Reading a Nanobody Interface on a FeoA-like Domain, One Change at a Time

An arginine on a helix, with leucine and methionine for neighbors, is the most distinctive residue of this site: a positive charge set among greasy side chains. It belongs to the bacterial ferrous iron transporter FeoA-like domain-containing protein, the target here. The binder is a nanobody, a single antibody domain that reaches its target mainly through three loops, CDR1 to CDR3. Everything said below about structure or binding is computed, not measured at the bench.

Target sequence: MTSLDRVEENGRARVVDIQGGWGIRGRLGQMGIHPGDLLTVRRCGALRGPILIEVHGFQVALGRGIARRILVEGVK

Starting nanobody: QVQLQESGGGLVQAGGSLRLSCVASGRTFSNSAMVWFRQAPGKERKFVAAIEGLDILYAESVKGRFTISRDNAKNTVHLQMNSLKPEDTAVYYCHSDDEYGGRKYWGKGTQVTVSS

Predicted complex (target, then binder):
């Protein structure tokens, strides 16, 4: 289990939990990101910068601060 | 209350340039990722470019032609679009991940139309 910001480019991961209060969980949920959802990292830098993901066939771009709060587990 | 206002769209011939601006009011976005999306008629909204601090991502289809930049003093993000193609025709939307209230934090967008 790791955070979304550590998932490699083209990596697939399933959301395990979202760290933080109801505000951040609600905001991410409006973007289609809930525990149990499958994410694919489409583009990212190695250590910094925005992360482009795909969830439910839609593209979402997140800052690293938000990505660090999304706990995931690898798929396969 | 956060509000995002896009501007700078218009009609331009293929090969031309446009500069889009997105002004944020309310909370400071200096630590947030700011994102440009675009949506052509009948299609899904697609990622164009994002900036977080000094770090930048581009969609492959715009890399080398578009430049995103940020002026934190004015709380403004720009999208310089060069070598425009008819395929770039869309409504362009600005978005921030710090205040991602879905539809409420998407502006009306700014129309870009590229004629051949």
């Amino acid at each position: 289990m790791t955070s979304l910001d550590r998932v490699e480019e083209n990596g697939r991961a399933r959301v395990v939990d979202i760290q933080g209060g109801w505000g951040i969980r609600g905001r991410l949920g409006q973007m289609g990101i809930h525990p149990g959802d499958l994410l694919t990292v489409r583009r990212c830098g190695a250590l910094r910068g925005p992360i482009l993901i795909e969830v439910h066939g839609f593209q979402v771009a997140l800052g690293r601060g938000i990505a660090r709060r999304i706990l995931v587990e690898g798929v396969k | 209350q956060v509000q995002l206002q896009e501007s700078g769209g218009g009609l331009v011939q293929a090969g031309g340039s446009l500069r889009l601006s997105c002004v944020a009011s309310g909370r400071t976005f200096s630590n947030s990722a700011m994102v440009w999306f675009r949506q052509a008629p009948g299609k899904e909204r697609k990622f164009v470019a994002a900036i977080e601090g000094l770090d930048i991502l581009y969609a492959e289809s715009v890399k080398g032609r578009f430049t995103i930049s940020r002026d934190n003093a004015k709380n403004t993000v720009h999208l310089q679009m060069n070598s425009l193609k008819p395929e770039d025709t869309a409504v362009y939307y600005c978005h921030s991940d710090d205040e991602y209230g879905g539809r409420k934090y998407w502006g009306k967008g700014t129309q870009v139309t590229v004629s051949s």

Numbering simply runs along each chain. The arginine is the target's Arg27. Nearby lie the target's loop from Gly45 to Pro50, its strand residues Arg43 and Cys44, and a patch made by Ala61, Leu62 and Gly63. In the starting model, the binder's CDR1 Val35 meets Ala61, its CDR2 covers Pro50 and the loop before it, and its CDR3 reaches Leu62, Gly63 and Arg27. This starting design is the first incumbent, the design each step must beat.

Step one makes A33L/L57I. Position 33 is in the binder's CDR1 and 57 in its CDR2; one side chain grows, the other changes its branching. Does the pair help?

Result: it scores above the start and becomes the incumbent. Ala33 only grazed the target's Leu62 and Gly63, whereas Leu33 rests firmly on both and on Pro50. Ile57 keeps Leu57's contacts with Arg43, Pro50 and Ile51 and adds Cys44. More nonpolar surface in contact probably helps, though the pair cannot be split.

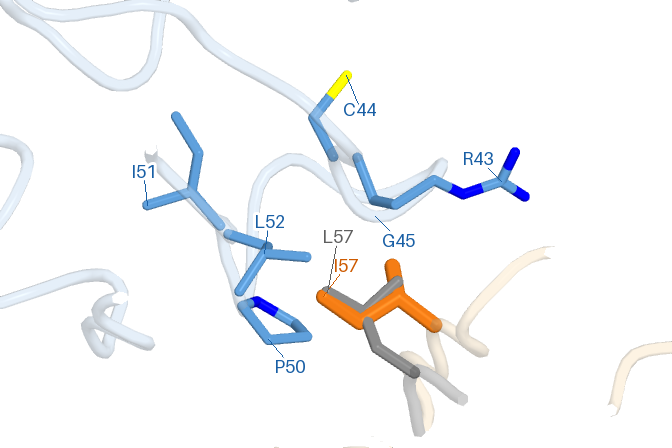
L57I, with the old side chain in gray, the new one in orange, and target residues including Arg43, Cys44, Pro50 and Ile51 in blue. In every panel, a dashed line is a polar contact in that particular model; only those that persist from model to model count as bonds in the text.

Step two makes A50W/D98V, placing a large aromatic in the binder's CDR2 and a nonpolar residue in place of an acid in CDR3. Is there room for both?

Result: the pair scores far below the incumbent, which stays. Ala50 had only a light touch on the target's Pro50, and Asp98 one on Ile66. With the changes, the model settles on no dependable placement, so contacts cannot explain the drop. Tryptophan's bulk is one plausible cause.

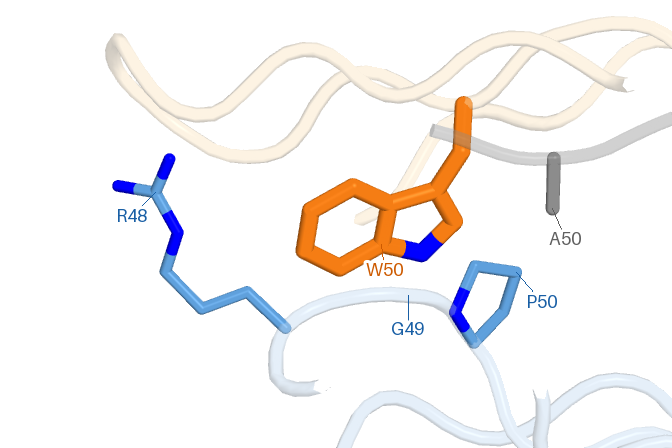
A50W beside the target's Arg48, Gly49 and Pro50.

Step three makes D55A/G101S. Asp55 is an acid in the binder's CDR2; Gly101 is in CDR3. What happens when the acid is cut back and the glycine gains a small polar side chain?

Result: this is predicted to be deleterious, by a plain margin, and is dropped. Asp55's side chain hydrogen-bonds to the backbone of the target's Ala46, Leu47, Arg48 and Gly49; Ala55 keeps only a contact with Pro50. Ser101 also loses Gly101's backbone hydrogen bond to Arg27. Alanine cannot make Asp55's polar contacts, a likely part of the loss.

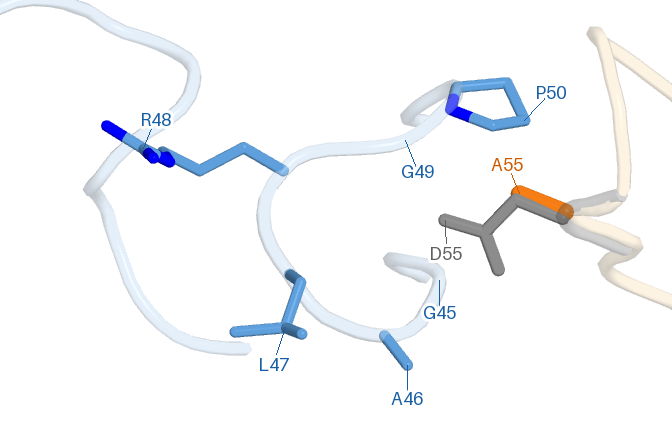
D55A at the target loop from Gly45 to Pro50.

Step four makes K104F alone, in the binder's CDR3. What does an aromatic ring do where a positive charge stood?

Result: the change scores above the incumbent and is carried forward. Lys104 sat against the target's Arg27, like charge near like charge. Phe104 contacts Arg27, Leu28, Met31 and Leu62. Elsewhere, the binder's Asp97 trades a salt bridge with Arg27 for a side-chain hydrogen bond to the backbone of Gly63. Losing the repulsion while gaining nonpolar contact probably accounts for the benefit.

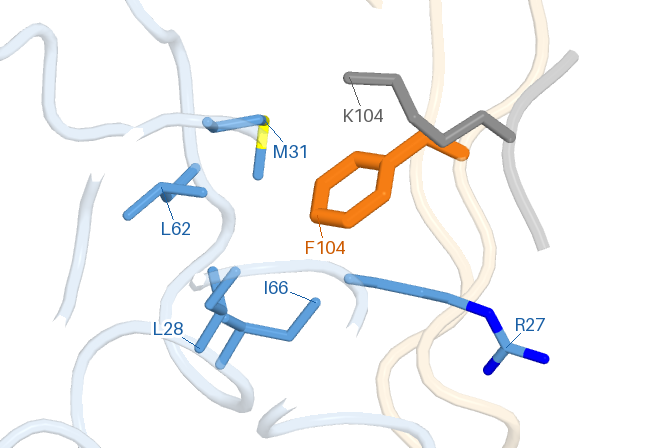
K104F near the target's Arg27, Leu28, Met31 and Leu62.

Step five makes I57L/E99D: CDR2 returns to its original leucine, and an acid in CDR3 becomes shorter. Is either detail important?

Result: the pair is predicted to be strongly deleterious, and the incumbent stands. Leu57 still meets the target's Arg43, Cys44 and Pro50. Glu99, however, had rested on Gly65 and made a backbone hydrogen bond to Arg69, and Asp99 holds no lasting contact. The shorter side chain may be to blame, but the changes came together.

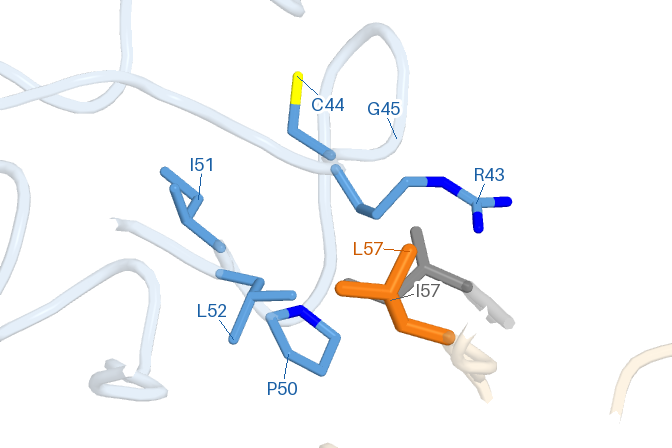
I57L near the target's Arg43, Cys44, Pro50 and Ile51.

Step six makes G101L/F104K, both in CDR3: a glycine gains a nonpolar side chain, and the lysine returns at 104. How does the loop respond?

Result: it scores far below the incumbent, and neither change is kept. Phe104's contacts with the target's Arg27, Leu28, Met31 and Leu62 vanish, and neither new residue holds a stable contact. Returning a positive charge near Arg27 fits the loss, with Leu101 a possible contributor.

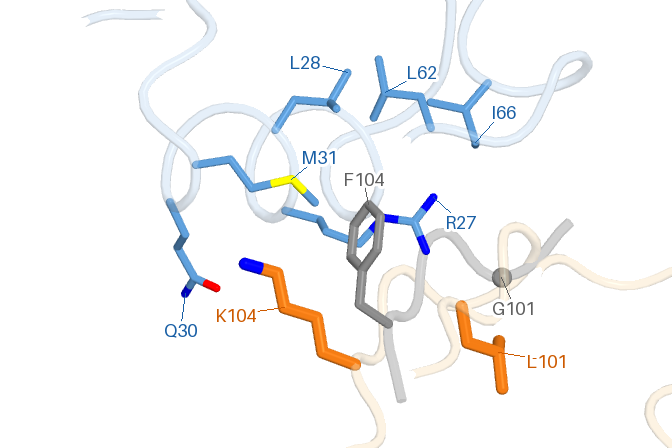
F104K and G101L around the target's Arg27, Leu28, Met31 and Leu62.

Step seven makes D98Y/Y100N, moving the aromatic residue two places along CDR3. Can the loop absorb the swap?

Result: no; the prediction is strongly deleterious and the incumbent remains. Asp98 and Tyr100 had only slight contacts, with the target's Ile66 and Arg69. Tyr98 gains a backbone hydrogen bond to Arg27, while Asn100 merely brushes that residue. Asp55 even gains a salt bridge with Arg48, so the listed contacts do not explain so large a fall.

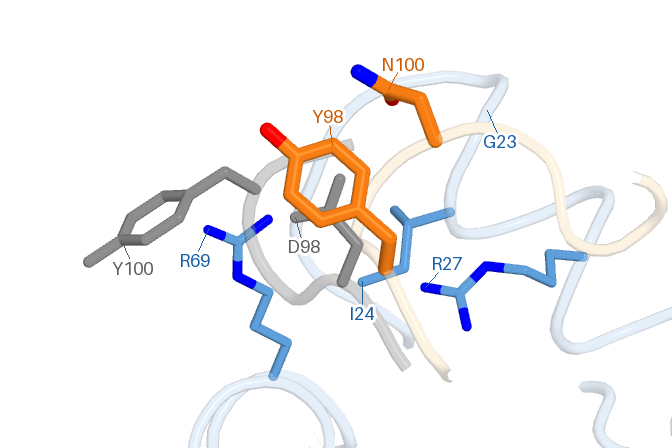
D98Y and Y100N near the target's Gly23, Ile24, Arg27 and Arg69.

Step eight makes I57E/F104G, an acid in CDR2 and a residue with no side chain in CDR3. What is left of the two contacts?

Result: far below the incumbent, which is unchanged. Ile57 had touched the target's Cys44 and Pro50, and Phe104 had covered the Arg27, Leu28, Met31 and Leu62 patch. The new model gives no trustworthy placement for either residue. Removing the phenylalanine ring takes away nonpolar surface, a reasonable but unisolated cause.

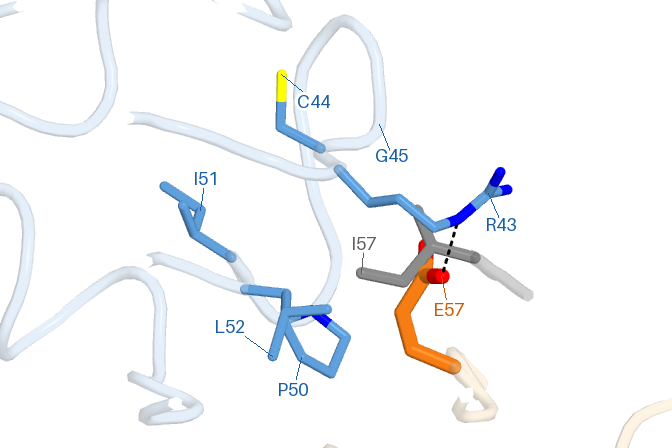
I57E near the target's Arg43, Cys44 and Pro50.

Step nine makes I57V/Y58L, neighboring changes in the binder's CDR2: one trims a side chain slightly, the other replaces a tyrosine. Is this a mild edit?

Result: not by the prediction, which puts it far below the incumbent. Val57 still finds the target's Arg43, Pro50 and Leu52, but Leu58 lacks the backbone hydrogen bond that Tyr58 made to Arg43. Phe47 in the framework also loses its backbone hydrogen bond to Gln59. These polar losses may matter, though the share due to each change is unknown.

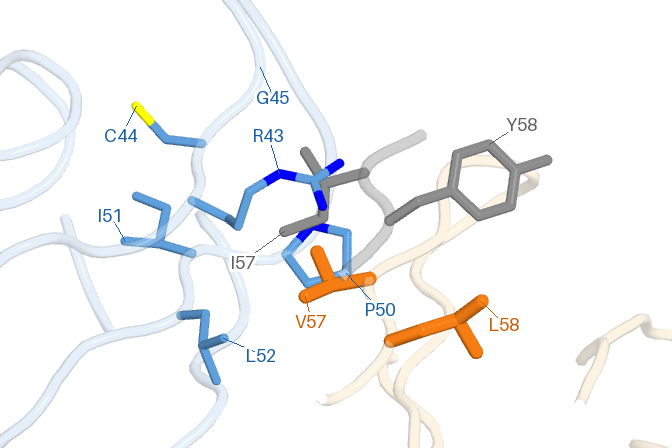
I57V and Y58L near the target's Arg43, Cys44, Pro50 and Leu52.

Step ten makes L33F/Y100F. CDR1 gains an aromatic ring, and a CDR3 tyrosine loses its hydroxyl. Would more ring surface serve?

Result: the pair scores below the incumbent and is set aside. Phe33 keeps Leu33's contacts with the target's Pro50, Leu62 and Gly63 and adds Ala61; Phe100 gains a backbone hydrogen bond to Arg69. Yet Val35 and Phe37 of the binder both leave Ala61. The larger ring at 33 perhaps crowds its neighbors.

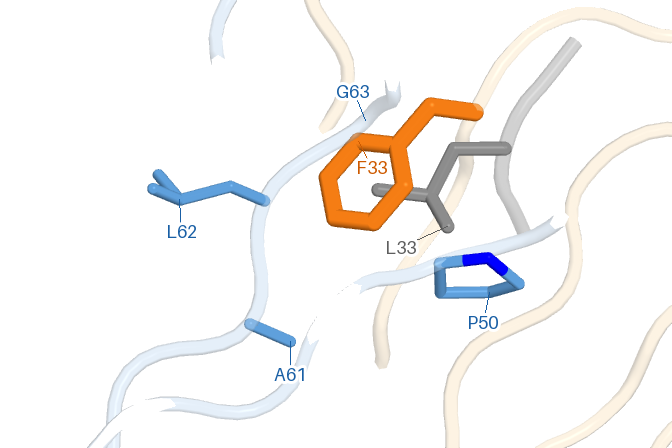
L33F against the target's Pro50, Ala61, Leu62 and Gly63.

Step eleven makes D55F/E99K, trading an acid for an aromatic in CDR2 and another acid for a base in CDR3. What do the acids contribute?

Result: the prediction is heavily deleterious, so both acids stay. Phe55 touches the target's Arg48 and Gly49 but has none of Asp55's hydrogen bonds to the loop backbone. Lys99 loses the contact with Gly65 and the backbone hydrogen bond to Arg69. Losing two negative charges beside a target rich in arginine likely hurts, without showing which matters more.

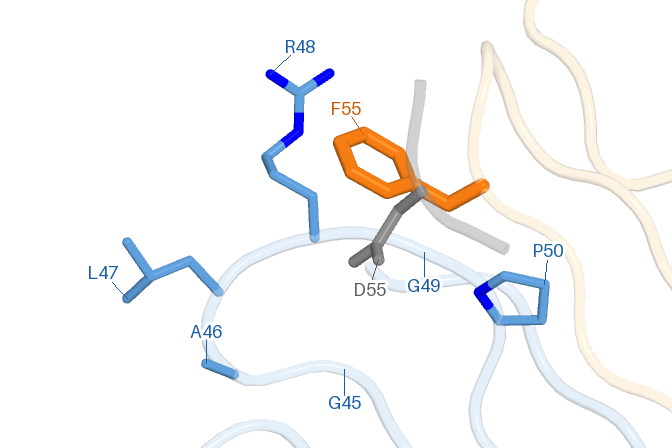
D55F at the target's Ala46, Leu47, Arg48 and Gly49.

Step twelve makes D55P/G101E, a rigid nonpolar residue in CDR2 and an acid in CDR3. Can an acid near Arg27 make up for one removed elsewhere?

Result: it scores far below the incumbent. Pro55 touches only the target's Gly45, with Asp55's hydrogen bonds gone. Glu101 finds no lasting partner, despite Arg27 being close to where Gly101 sat. Proline's inability to replace those side-chain hydrogen bonds is a likely factor.

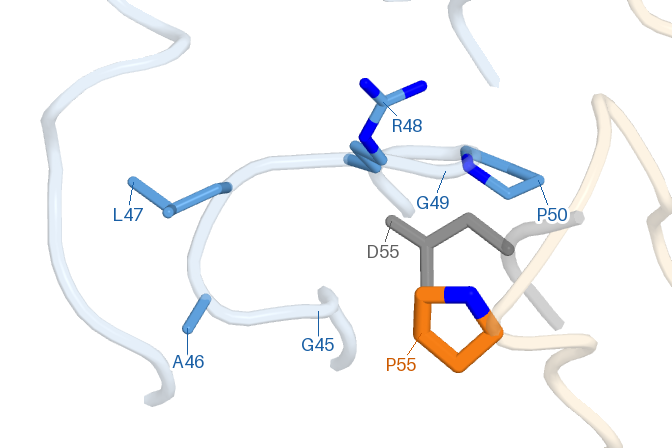
D55P at the target loop from Gly45 to Pro50.

Step thirteen makes D55A/D97Q. Alanine is tried again at 55, now with an amide replacing an acid at CDR3 position 97. Does the new partner alter the picture?

Result: the pair is predicted to be neutral, about level with the incumbent, which is retained. Ala55 only skims the target's Arg48, Gly49 and Pro50. Gln97 keeps the side-chain hydrogen bond to the backbone of Gly63 and adds one to Ala61. That extra polar contact may offset what Ala55 gives up.

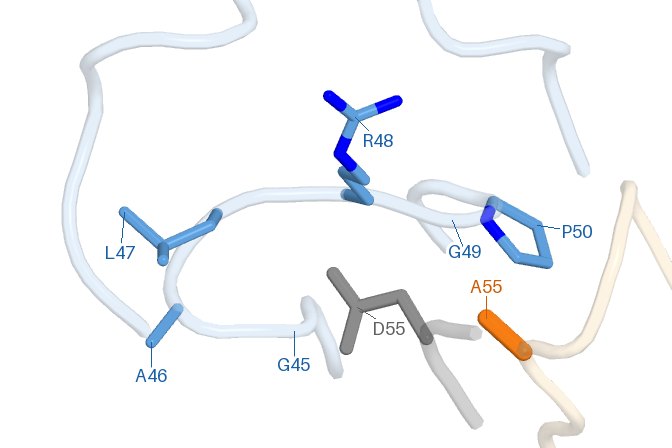
D55A at the target's Ala46, Leu47, Arg48 and Gly49.

Step fourteen makes L33V/L54I: a slightly smaller side chain in CDR1 and a differently branched one in CDR2. Can such small adjustments register?

Result: they do, scoring above the incumbent, and both are carried forward. Val33 keeps the target's Pro50 and Gly63 but gives up Leu62. Ile54 turns Leu54's glancing touch on Leu47 into a firm contact. Better nonpolar contact at 54 may explain the gain, but Val33 could share in it.

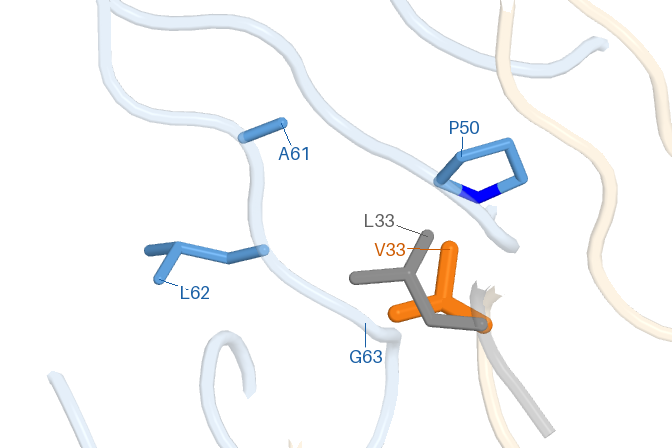
L33V against the target's Pro50, Leu62 and Gly63.

Step fifteen makes D55Q/F104W, a longer uncharged polar residue in CDR2 and a larger aromatic in CDR3. Is similar chemistry enough?

Result: the pair falls far below the incumbent. Gln55 contacts the target's Arg48 and Gly49 without Asp55's hydrogen bonds. Trp104 still covers Arg27, Leu28, Met31 and Leu62, trading Ile66 for Val60, while Ile54 loses Leu47. Glutamine's different length and missing charge may count against it; Trp104's share is unclear.

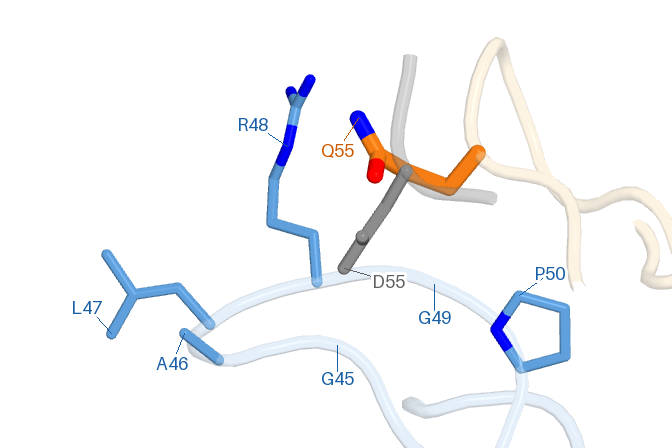
D55Q at the target's Ala46, Leu47, Arg48 and Gly49.

Step sixteen makes V35M/D98S, a longer nonpolar residue in CDR1 and a small uncharged one in CDR3. Does the interface tolerate them?

Result: it is predicted to be sharply deleterious, and neither is adopted. Val35 had rested on the target's Ala61, and Asp98 had lightly met Ile66. The model no longer places either residue reliably, so the contacts give no cause. Methionine's extra length could be one.

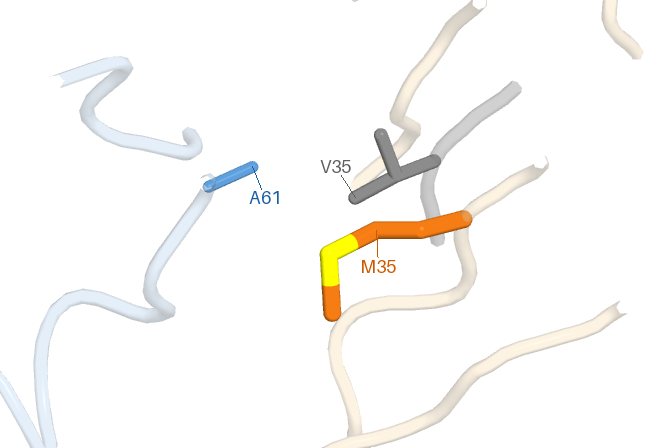
V35M beside the target's Ala61.

Step seventeen makes G102D alone, putting an acid in CDR3 close to the target's Arg27. Does opposite charge pay off?

Result: this single change scores far below the incumbent. Asp102 retains Gly102's backbone hydrogen bond to Arg27 but shows no salt bridge with it. Farther away, Phe37 leaves Ala61 and Ile54 leaves Leu47. Those shifts accompany the fall without fully explaining it; perhaps the loop has little room for a side chain here.

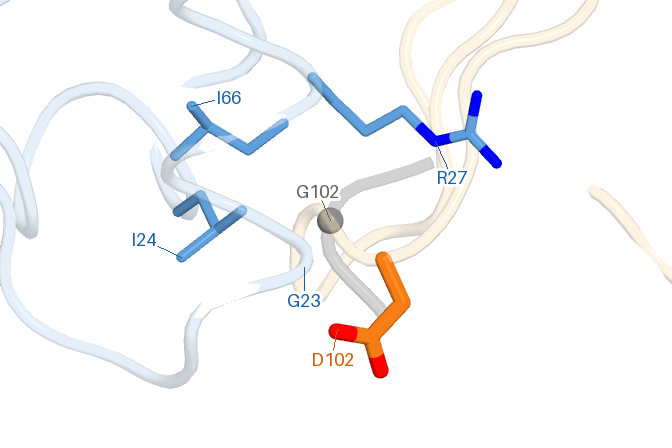
G102D near the target's Gly23, Ile24, Arg27 and Ile66.

Step eighteen makes V33A/R103D, shrinking the CDR1 side chain and reversing a charge in CDR3. Does an acid at 103 bring a benefit?

Result: not in this pair, which scores far below the incumbent. Asp103 does form a salt bridge with the target's Arg27, where Arg103 had been like charge near like charge. But Ala33 barely reaches Pro50, Leu62 and Gly63, and Asp55 loses hydrogen bonds to the backbone of Ala46 and Arg48. The new salt bridge evidently does not cover the pair's total cost.

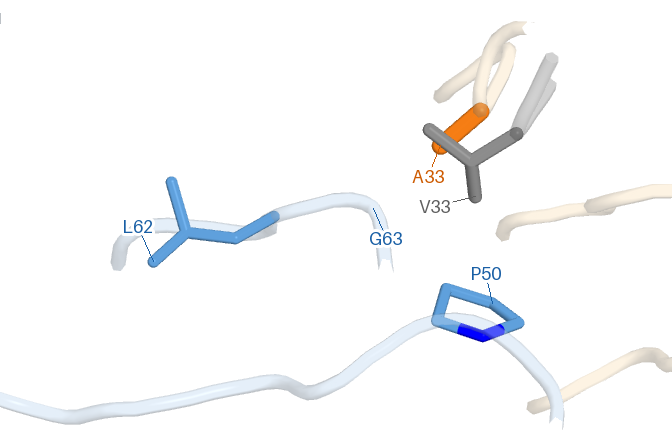
V33A against the target's Pro50, Leu62 and Gly63.

The best design is therefore the incumbent from step fourteen. It differs from the start by A33V/L54I/L57I/K104F and is predicted to be far better.

Final nanobody: QVQLQESGGGLVQAGGSLRLSCVASGRTFSNSVMVWFRQAPGKERKFVAAIEGIDIIYAESVKGRFTISRDNAKNTVHLQMNSLKPEDTAVYYCHSDDEYGGRFYWGKGTQVTVSS

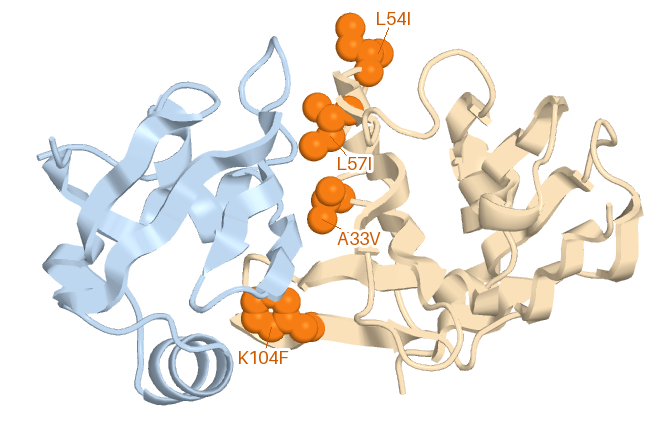
The whole final complex, with the target in pale blue, the binder in pale orange, and the side chains that differ from the start as orange spheres.

What does this target want from a binder? The clearest lesson is at CDR3 position 104, where the predictions favor phenylalanine over lysine beside Arg27, Leu28, Met31 and Leu62; glycine and tryptophan appeared only in losing pairs. Position 102 favors glycine, since aspartate alone was costly. Position 33 favors a mid-sized nonpolar residue such as valine or leucine, with alanine and phenylalanine both found in weaker pairs. Isoleucine at 54 and 57 suits the nonpolar contacts with Leu47 and with Cys44 and Pro50, though neither was tested alone.

Asp55 holds the backbone of the Ala46 to Gly49 loop, and no replacement scored higher, though alanine with Gln97 came out level. Glu99, beside Gly65 and Arg69, also looks worth keeping, as shorter and positively charged versions came only in poor pairs. The predictions advise against adding positive charge near Arg27, bulk at positions 35 and 50, or side chains at Gly101, with some doubt because most of these changes were paired. They also warn that a new salt bridge to Arg27 is no guarantee of a better design.